Designing a minibinder against a YbjN domain-containing protein

Target sequence: MSIDPSSLPRSTFVPAAPVVKPSADLINQVLDELQVNHFTDEEGDICAPWDGFRVYFMLRGDKQEIFTVRMFLDRAFDPADRPRMLELLDEWHRQFFWPKVYTHEHEEQLRLIGEAQLDCEPGINRELFVFTTRAWISTCISFANWITEQYGPEDKPATDGEA

Starting binder sequence: SGVDKAIEMLKKLIETANSNDRGAYKVIIEKLERVENKDDLRKVLKIVQQIKKYSDEPEELQEIIEILEAILRQ

Computed backbone of the complex, before any changes:
Amino acid sequence: MSIDPSSLPRSTFVPAAPVVKPSADLINQVLDELQVNHFTDEEGDICAPWDGFRVYFMLRGDKQEIFTVRMFLDRAFDPADRPRMLELLDEWHRQFFWPKVYTHEHEEQLRLIGEAQLDCEPGINRELFVFTTRAWISTCISFANWITEQYGPEDKPATDGEA
Amino acid sequence: SGVDKAIEMLKKLIETANSNDRGAYKVIIEKLERVENKDDLRKVLKIVQQIKKYSDEPEELQEIIEILEAILRQ
């Protein structure tokens, strides 16, 4: 038997302050205000790249109401390291609010994906949206630095023999 | 080729760029390496123009834009 997660009543009051509905245009405006170098690719996805990782900004959910920041670390790890990685990620989650980070295994590589989400169905105060976006970018940067410190720098293959 | 020149210029910029710019320049290089036709190149040009907006090296990116525009006129 399970408890229905949506059994809680929804609020019926009208928000006291002006709110906005999240959109791709709003996300781009916020990134412009934060002076974060970013682009929209040919599939319409908004990306802010850094050396070693990329952050995507998305609207998910049936009504595009879930503001999602998703981080991809460029570095791949050995799948055999997964038990150690899970312990490190547990340590991260015990100390920090964002991002949640999980593993993804594909073609004999272990990759890390970080995420943070906010349900904006009622709308969101614009100043809060800017503040949250900045905070989530900052925490993604912090995670990328932290995991590099835990594992040490990525070994670079010799240029004359490795693909 | 003009595409190869743009790639070489970006590789040089990466050596001294900040992390956000280095990430952006690596994205541009990846896309330029996959260009097969003028439509692909037009898409990359739009991305370079967006990245120039907040780059610390806007003059160098403008030179790259001009190289790509010249290719599109041929």

The target is a YbjN domain-containing protein, or possibly one domain of it, and the binder is a helical protein of 74 residues. The site on the target comprises Asp32 in a helix; Phe39, Thr40, Asp41, Pro49, Trp50 and Arg54 in strands; and Gln35, Val36, Asn37, His38, Glu42 and Asp51 in loops. Nothing here was measured at the bench: all structures and effects on binding are computed.

Each round makes one replacement in the template, meaning the best design so far, and is judged against it. The starting binder is the first template, and a replacement is carried forward only where stated.

1. Binder Tyr54, in helix 3, hydrogen-bonds to the backbone of target Asp32 and rests against target Asp32, Gln35 and Asn37. What does Y54K do? Prediction: Computed affinity rises, and Y54K enters the template. Lysine gives up the hydrogen bond and the Gln35 contact, but stays against Asp32 and Asn37 and forms a salt bridge with Asp32. A positive charge probably suits this acidic spot better than an aromatic ring.

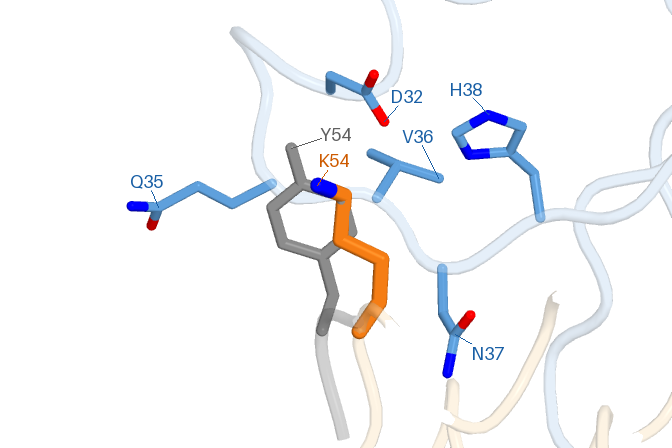
Y54K is shown with the old side chain in gray, the new one in orange, and target residues including Asp32, Gln35 and Asn37 in blue. In every panel, a dashed line is a polar contact in that particular model; only those that persist from model to model count as bonds in the text.

2. In helix 2, binder Ser19 hydrogen-bonds to the backbone of target Asp51 through its own backbone and its hydroxyl. How does S19E fare? Prediction: The replacement is expected to hurt. The bond between backbones survives, but glutamate cannot donate a hydrogen bond as the hydroxyl does. That loss, along with a negative charge placed near Asp51, may explain the result.

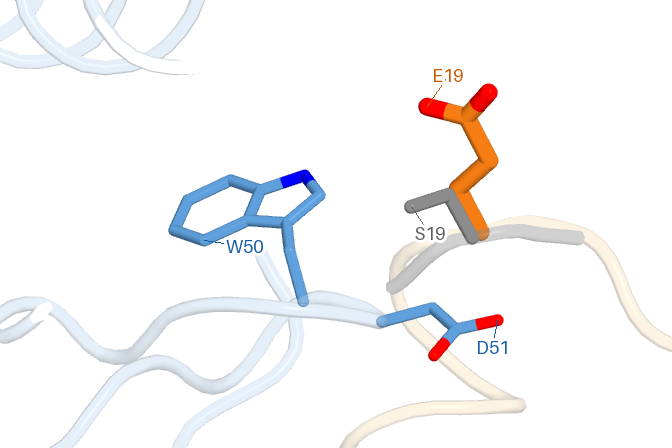
S19E is shown beside target Trp50 and Asp51.

3. Binder Lys43, in helix 3, lies against target Glu42. What follows when K43E reverses its charge? Prediction: Modelled affinity holds about steady. Glutamate lies against Glu42 as well. The lysine has no salt bridge to lose, which may be why charge matters little here.

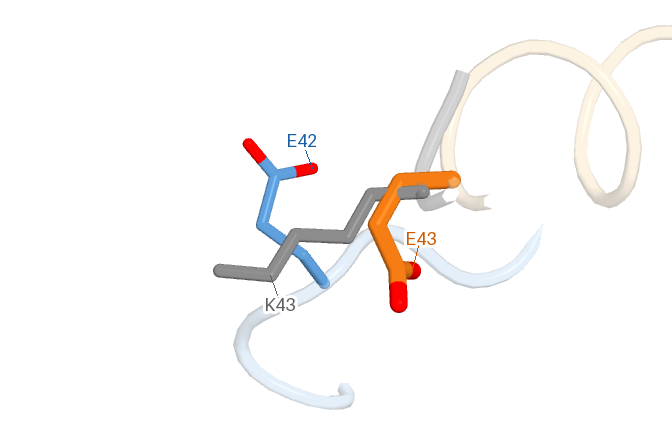
K43E is shown with target Glu42.

4. Binder Gly23, in helix 2, only grazes target Pro49, Trp50 and Asp51. What is the effect of G23N? Prediction: Computed affinity falls sharply. Asparagine presses on those residues and hydrogen-bonds to the Asp51 backbone, but binder Ser19 loses its bonds to that backbone. Binder Asn20 also exchanges its bond to the backbone of target Asn37 for one made through its own backbone. A side chain here seems to crowd a close approach, disrupting more than it adds.

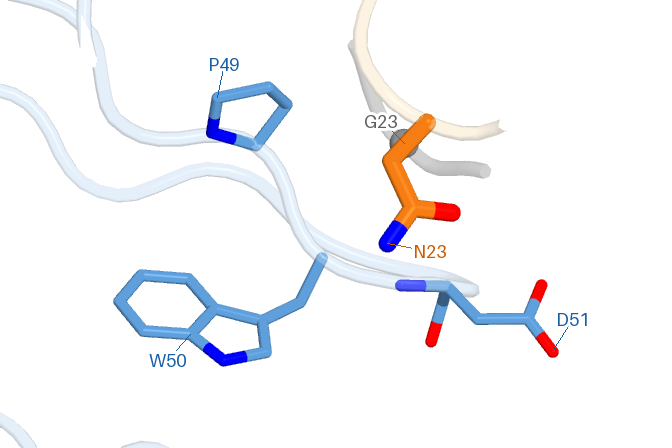
G23N appears with target Pro49, Trp50 and Asp51.

5. Binder Ala24, in helix 2, makes faint contact with target Pro49. Does A24S change anything? Prediction: It is expected neither to help nor to hurt. Serine brushes target Asn37 and Pro49 without forming a hydrogen bond to either, so the added hydroxyl appears to contribute little.

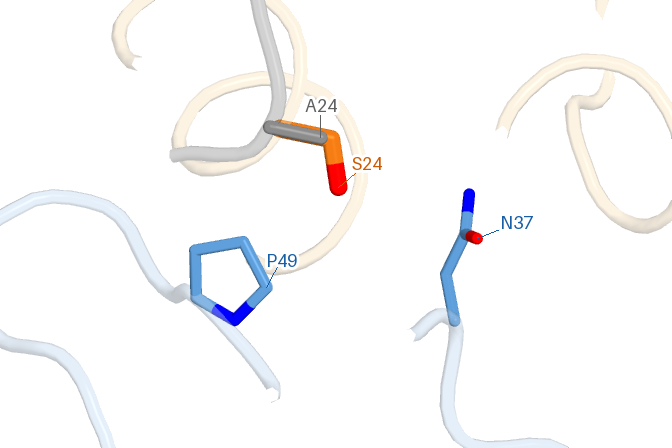
A24S is shown near target Asn37 and Pro49.

6. Binder Lys26, in helix 2, forms a salt bridge with target Asp51. What comes of K26R? Prediction: There is little change in modelled affinity. Arginine makes the same salt bridge, suggesting that either positive side chain can serve here.

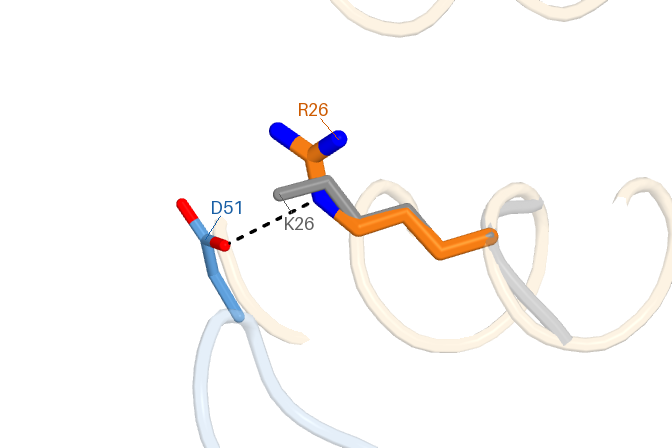
K26R is drawn with target Asp51.

7. In helix 3, binder Ile47 sits against target Phe39. How does I47R compare? Prediction: Computed affinity falls. Arginine still meets Phe39, and binder Asn20 and Ala24 gain contacts in the target loop holding Val36 and Asn37. However, binder Gln50 leaves Phe39, and the salt bridges from binder Glu30 to target Arg54 and from binder Lys31 to target Glu42 disappear. A long, charged side chain probably fits the aromatic ring less well and shifts the binder.

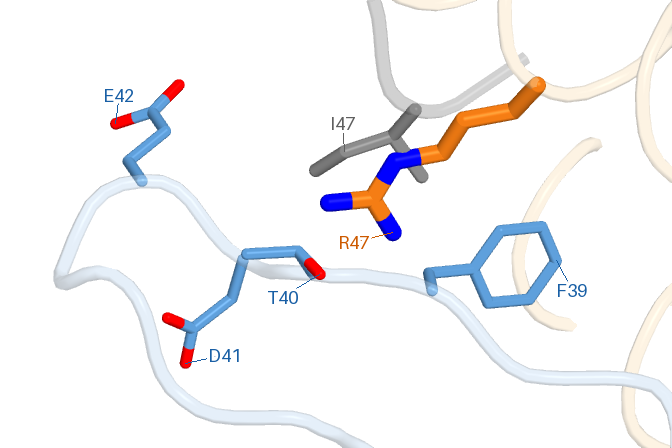
I47R appears with target Phe39, Thr40, Asp41 and Glu42.

8. Binder Val27, in helix 2, touches target Phe39 and Arg54 in the template. What does the extra carbon of V27I do? Prediction: Expected affinity stays about level. Isoleucine keeps those contacts and reaches target Pro49, while binder Lys54 gains a hydrogen bond to the backbone of target Asp32. There seems to be room for isoleucine, but added contacts do not guarantee a better design.

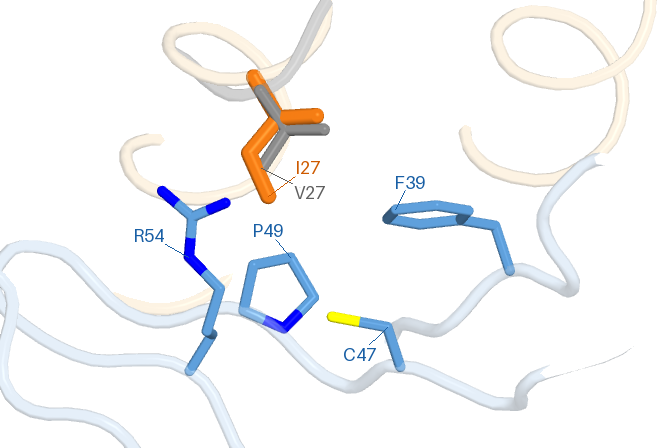
V27I is shown among target Phe39, Cys47, Pro49 and Arg54.

9. Binder Arg22, in helix 2, lies against target Asp51 and forms a salt bridge with it. What happens with R22L? Prediction: Leucine is expected to hurt. It still touches Asp51 but cannot pair with its charge. Binder Ser19 and Asn20 also lose their hydrogen bonds to the target backbone at Asp51 and Asn37, respectively. The salt bridge may therefore help hold this stretch of the helix in place.

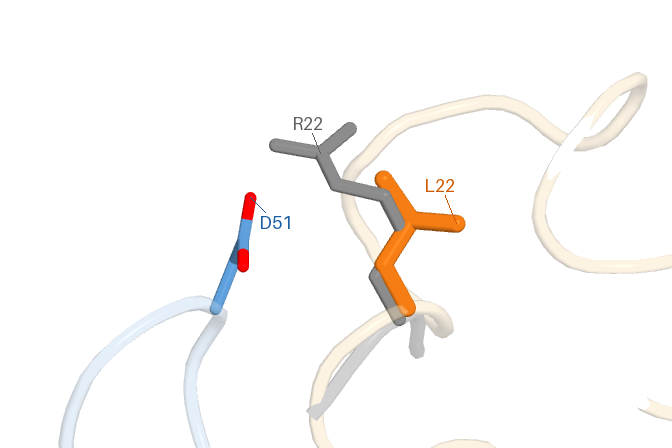
R22L is shown beside target Asp51.

10. Binder Asn20, in helix 2, hydrogen-bonds to the target backbone at Asn37 and Pro49 and rests on target Asn37 and Trp50. How does N20Q fare? Prediction: Modelled affinity rises, so N20Q joins Y54K in the template. Glutamine keeps the Asn37 bond and the packing, though not the Pro49 bond. Elsewhere, the backbone of binder Ile51 loses its bond to Asn37, and binder Lys54 no longer packs against target Asp32. The longer amide may sit more comfortably, but the contacts alone do not explain the gain.

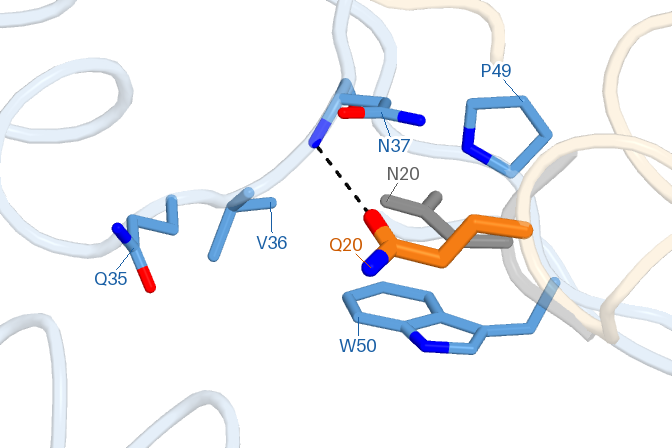
N20Q appears with target residues including Asn37, Pro49 and Trp50.

11. Binder Val27 touches target Phe39 and Arg54 in this template too. What is the effect of V27L? Prediction: Computed affinity falls. Leucine has the same partners, so the contacts offer no explanation. Shape might: valine and the tolerated isoleucine branch next to the backbone, whereas leucine branches one carbon farther out.

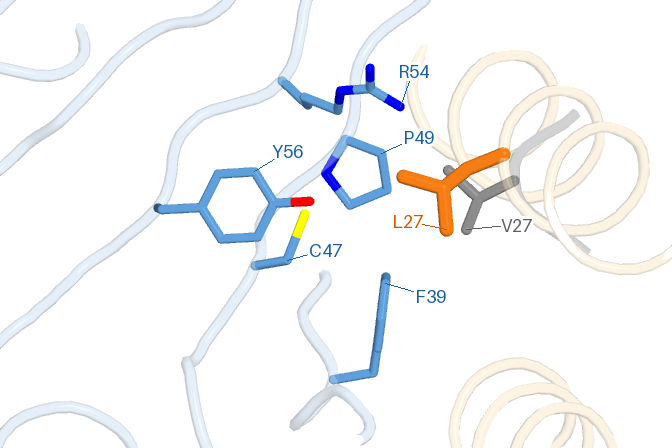
V27L is shown among target Phe39, Cys47, Pro49, Arg54 and Tyr56.

12. Binder Ile47 now lies against target Phe39 and Asp41. What does I47M do? Prediction: It is expected to hurt considerably. Methionine retains Phe39 but loses Asp41. Binder Asp21 loses its hydrogen bond to target Asn37, although binder Lys54 settles back against target Asp32. Since arginine also does poorly here, the compact, branched shape of isoleucine may matter more than hydrophobicity alone.

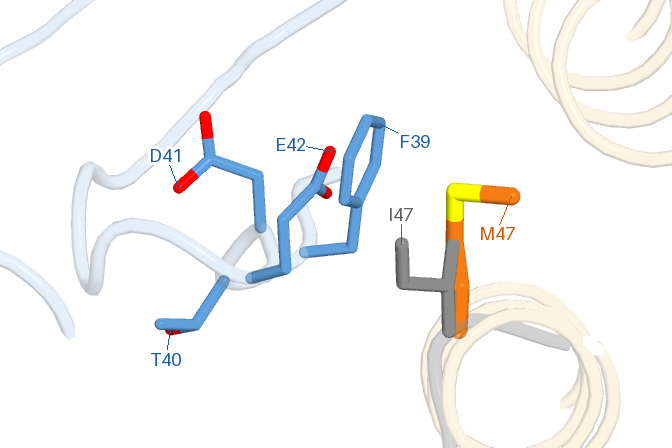
I47M is drawn with target Phe39, Thr40, Asp41 and Glu42.

13. Binder Ile51, in helix 3, leans on target Phe39. How does I51D compare? Prediction: Modelled affinity falls. Aspartate finds no lasting contact with the target, and the bond from binder Asp21 to target Asn37 is lost. A short, charged side chain is probably a poor substitute for nonpolar cover over the ring.

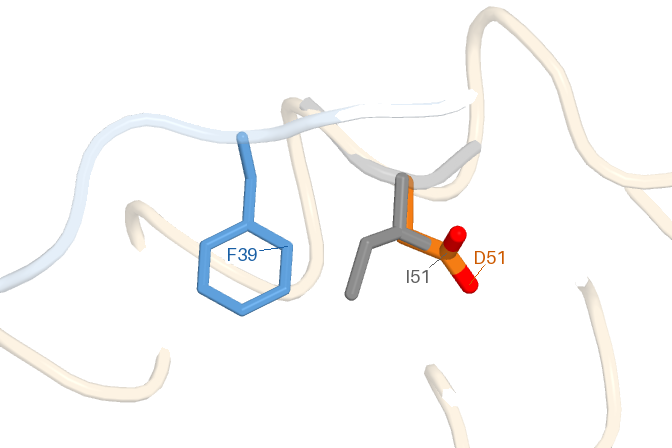
I51D is shown with target Phe39.

14. Binder Gly23 lightly touches target Pro49, Trp50 and Asp51. What comes of G23E? Prediction: There is a steep fall in computed affinity. The binder cannot be placed reliably on the target, so its contacts are unknown. As with asparagine, lack of room is a likely cause, perhaps compounded by repulsion from Asp51.

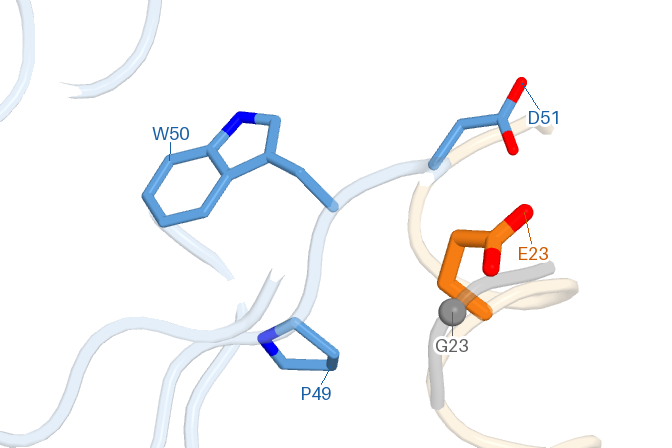
G23E appears with target Pro49, Trp50 and Asp51.

15. Binder Ile71, in helix 4, has no consistent contact with the target. What happens with I71V? Prediction: Expected affinity is essentially unchanged. Valine also stays clear of the target, and so modest a trim away from the interface presumably disturbs little.

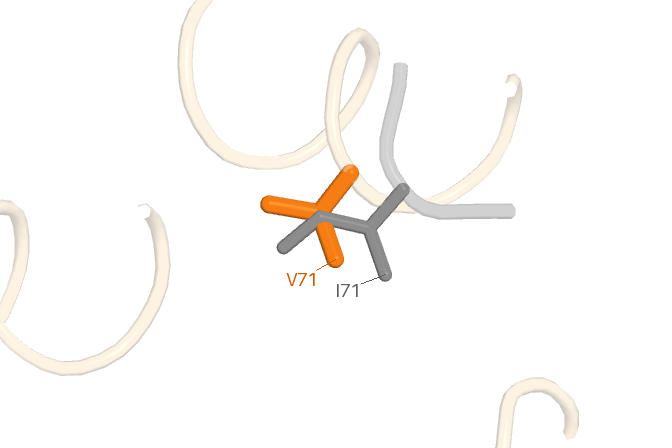
I71V is shown with no target residue near enough to draw.

16. Binder Arg22 rests against target Asp51 and pairs with its charge. What is the effect of R22K? Prediction: Lysine is expected to help, and R22K is added to the template. The packing and salt bridge persist, while binder Asp21 loses its bond to target Asn37. Together with R22L, this suggests that the position needs a positive charge, though the contacts do not show why lysine does better than arginine.

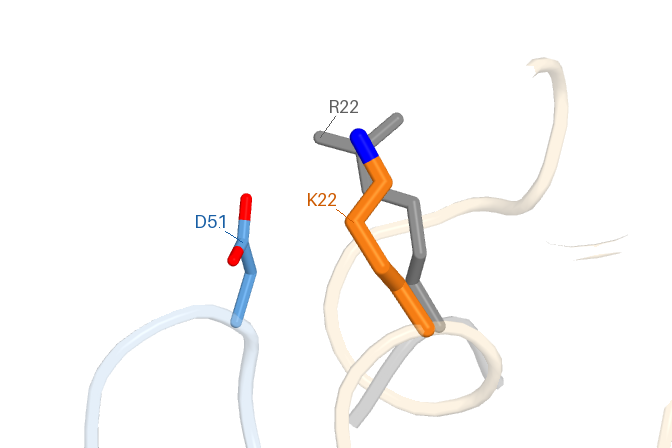
R22K is drawn beside target Asp51.

17. Binder Gln20 hydrogen-bonds to the backbone of target Asn37 and lies against target Asn37 and Trp50. How does Q20R fare? Prediction: Modelled affinity falls a long way. Arginine still touches Asn37, but the hydrogen bond and the Trp50 contact are gone. This spot seems to suit a neutral amide, with arginine perhaps too long or too polar to sit the same way.

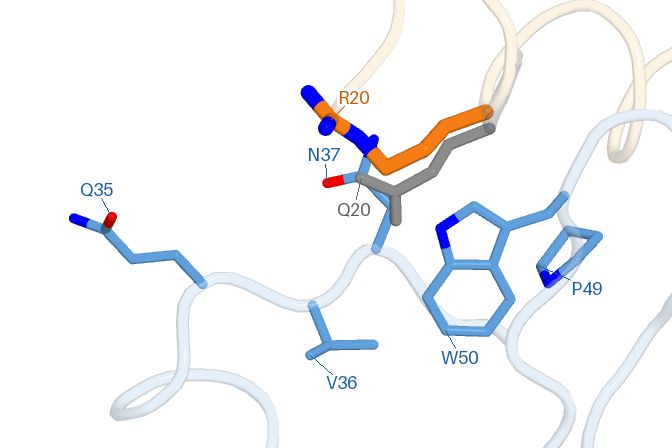
Q20R is shown with target residues including Asn37, Pro49 and Trp50.

18. In the template carrying R22K, binder Ile47 contacts target Phe39 and Asp41. What does I47M do in this setting? Prediction: As in round 12, computed affinity falls sharply. Methionine again keeps Phe39 and loses Asp41. Binder Gln20 gains a bond to the backbone of target Pro49, and binder Lys54 gains packing against target Asp32, but these do not compensate. The repeat suggests that the problem lies in the fit of methionine itself.

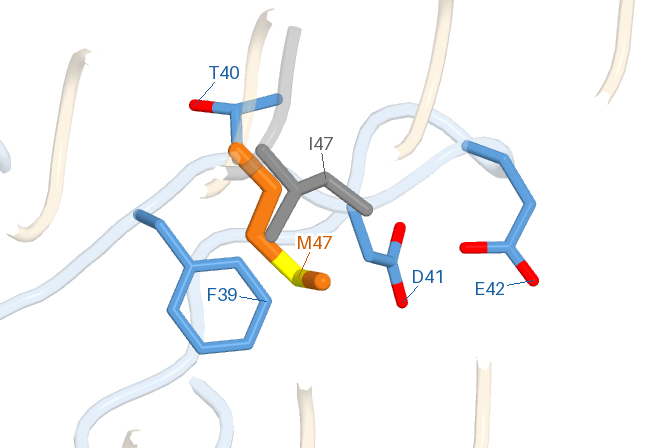
I47M appears beside target Phe39, Thr40, Asp41 and Glu42.

The best design overall is the template from round 16, carrying Y54K, N20Q and R22K. Its predicted affinity is far above that of the starting binder, and its interface is modelled with confidence.

Final binder sequence: SGVDKAIEMLKKLIETANSQDKGAYKVIIEKLERVENKDDLRKVLKIVQQIKKKSDEPEELQEIIEILEAILRQ

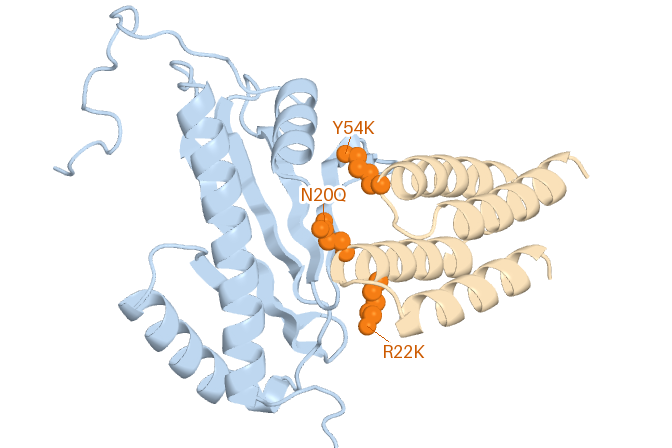
The whole final complex is shown with the target in pale blue, the binder in pale orange, and the side chains that differ from the start as orange spheres.

What this target wants from a binder, according to the predictions, begins with branched, nonpolar side chains around target Phe39: valine or isoleucine at binder position 27, and isoleucine at 47 and 51. Positive charges are favored opposite target Asp32 and Asp51, with lysine at binder positions 54 and 22 and either lysine or arginine at 26. Binder Ser19 and Gln20 supply hydrogen bonds to the target backbone, and binder Gly23 appears to leave room for that close approach. The modelled interface also includes binder Gln50 against target Phe39 and Thr40, and salt bridges from binder Glu30 and Lys31 to target Arg54 and Glu42, respectively, although no round tests these positions.

In the binder, the predictions argue against asparagine or glutamate in place of Gly23, methionine or arginine at 47, arginine at 20, leucine at 22 or 27, and acidic replacements at 19 or 51. They are largely indifferent to the replacements tried at 24, 43 and 71. Overall, they favor side chains whose shape and charge match the local surface over those that merely add contacts.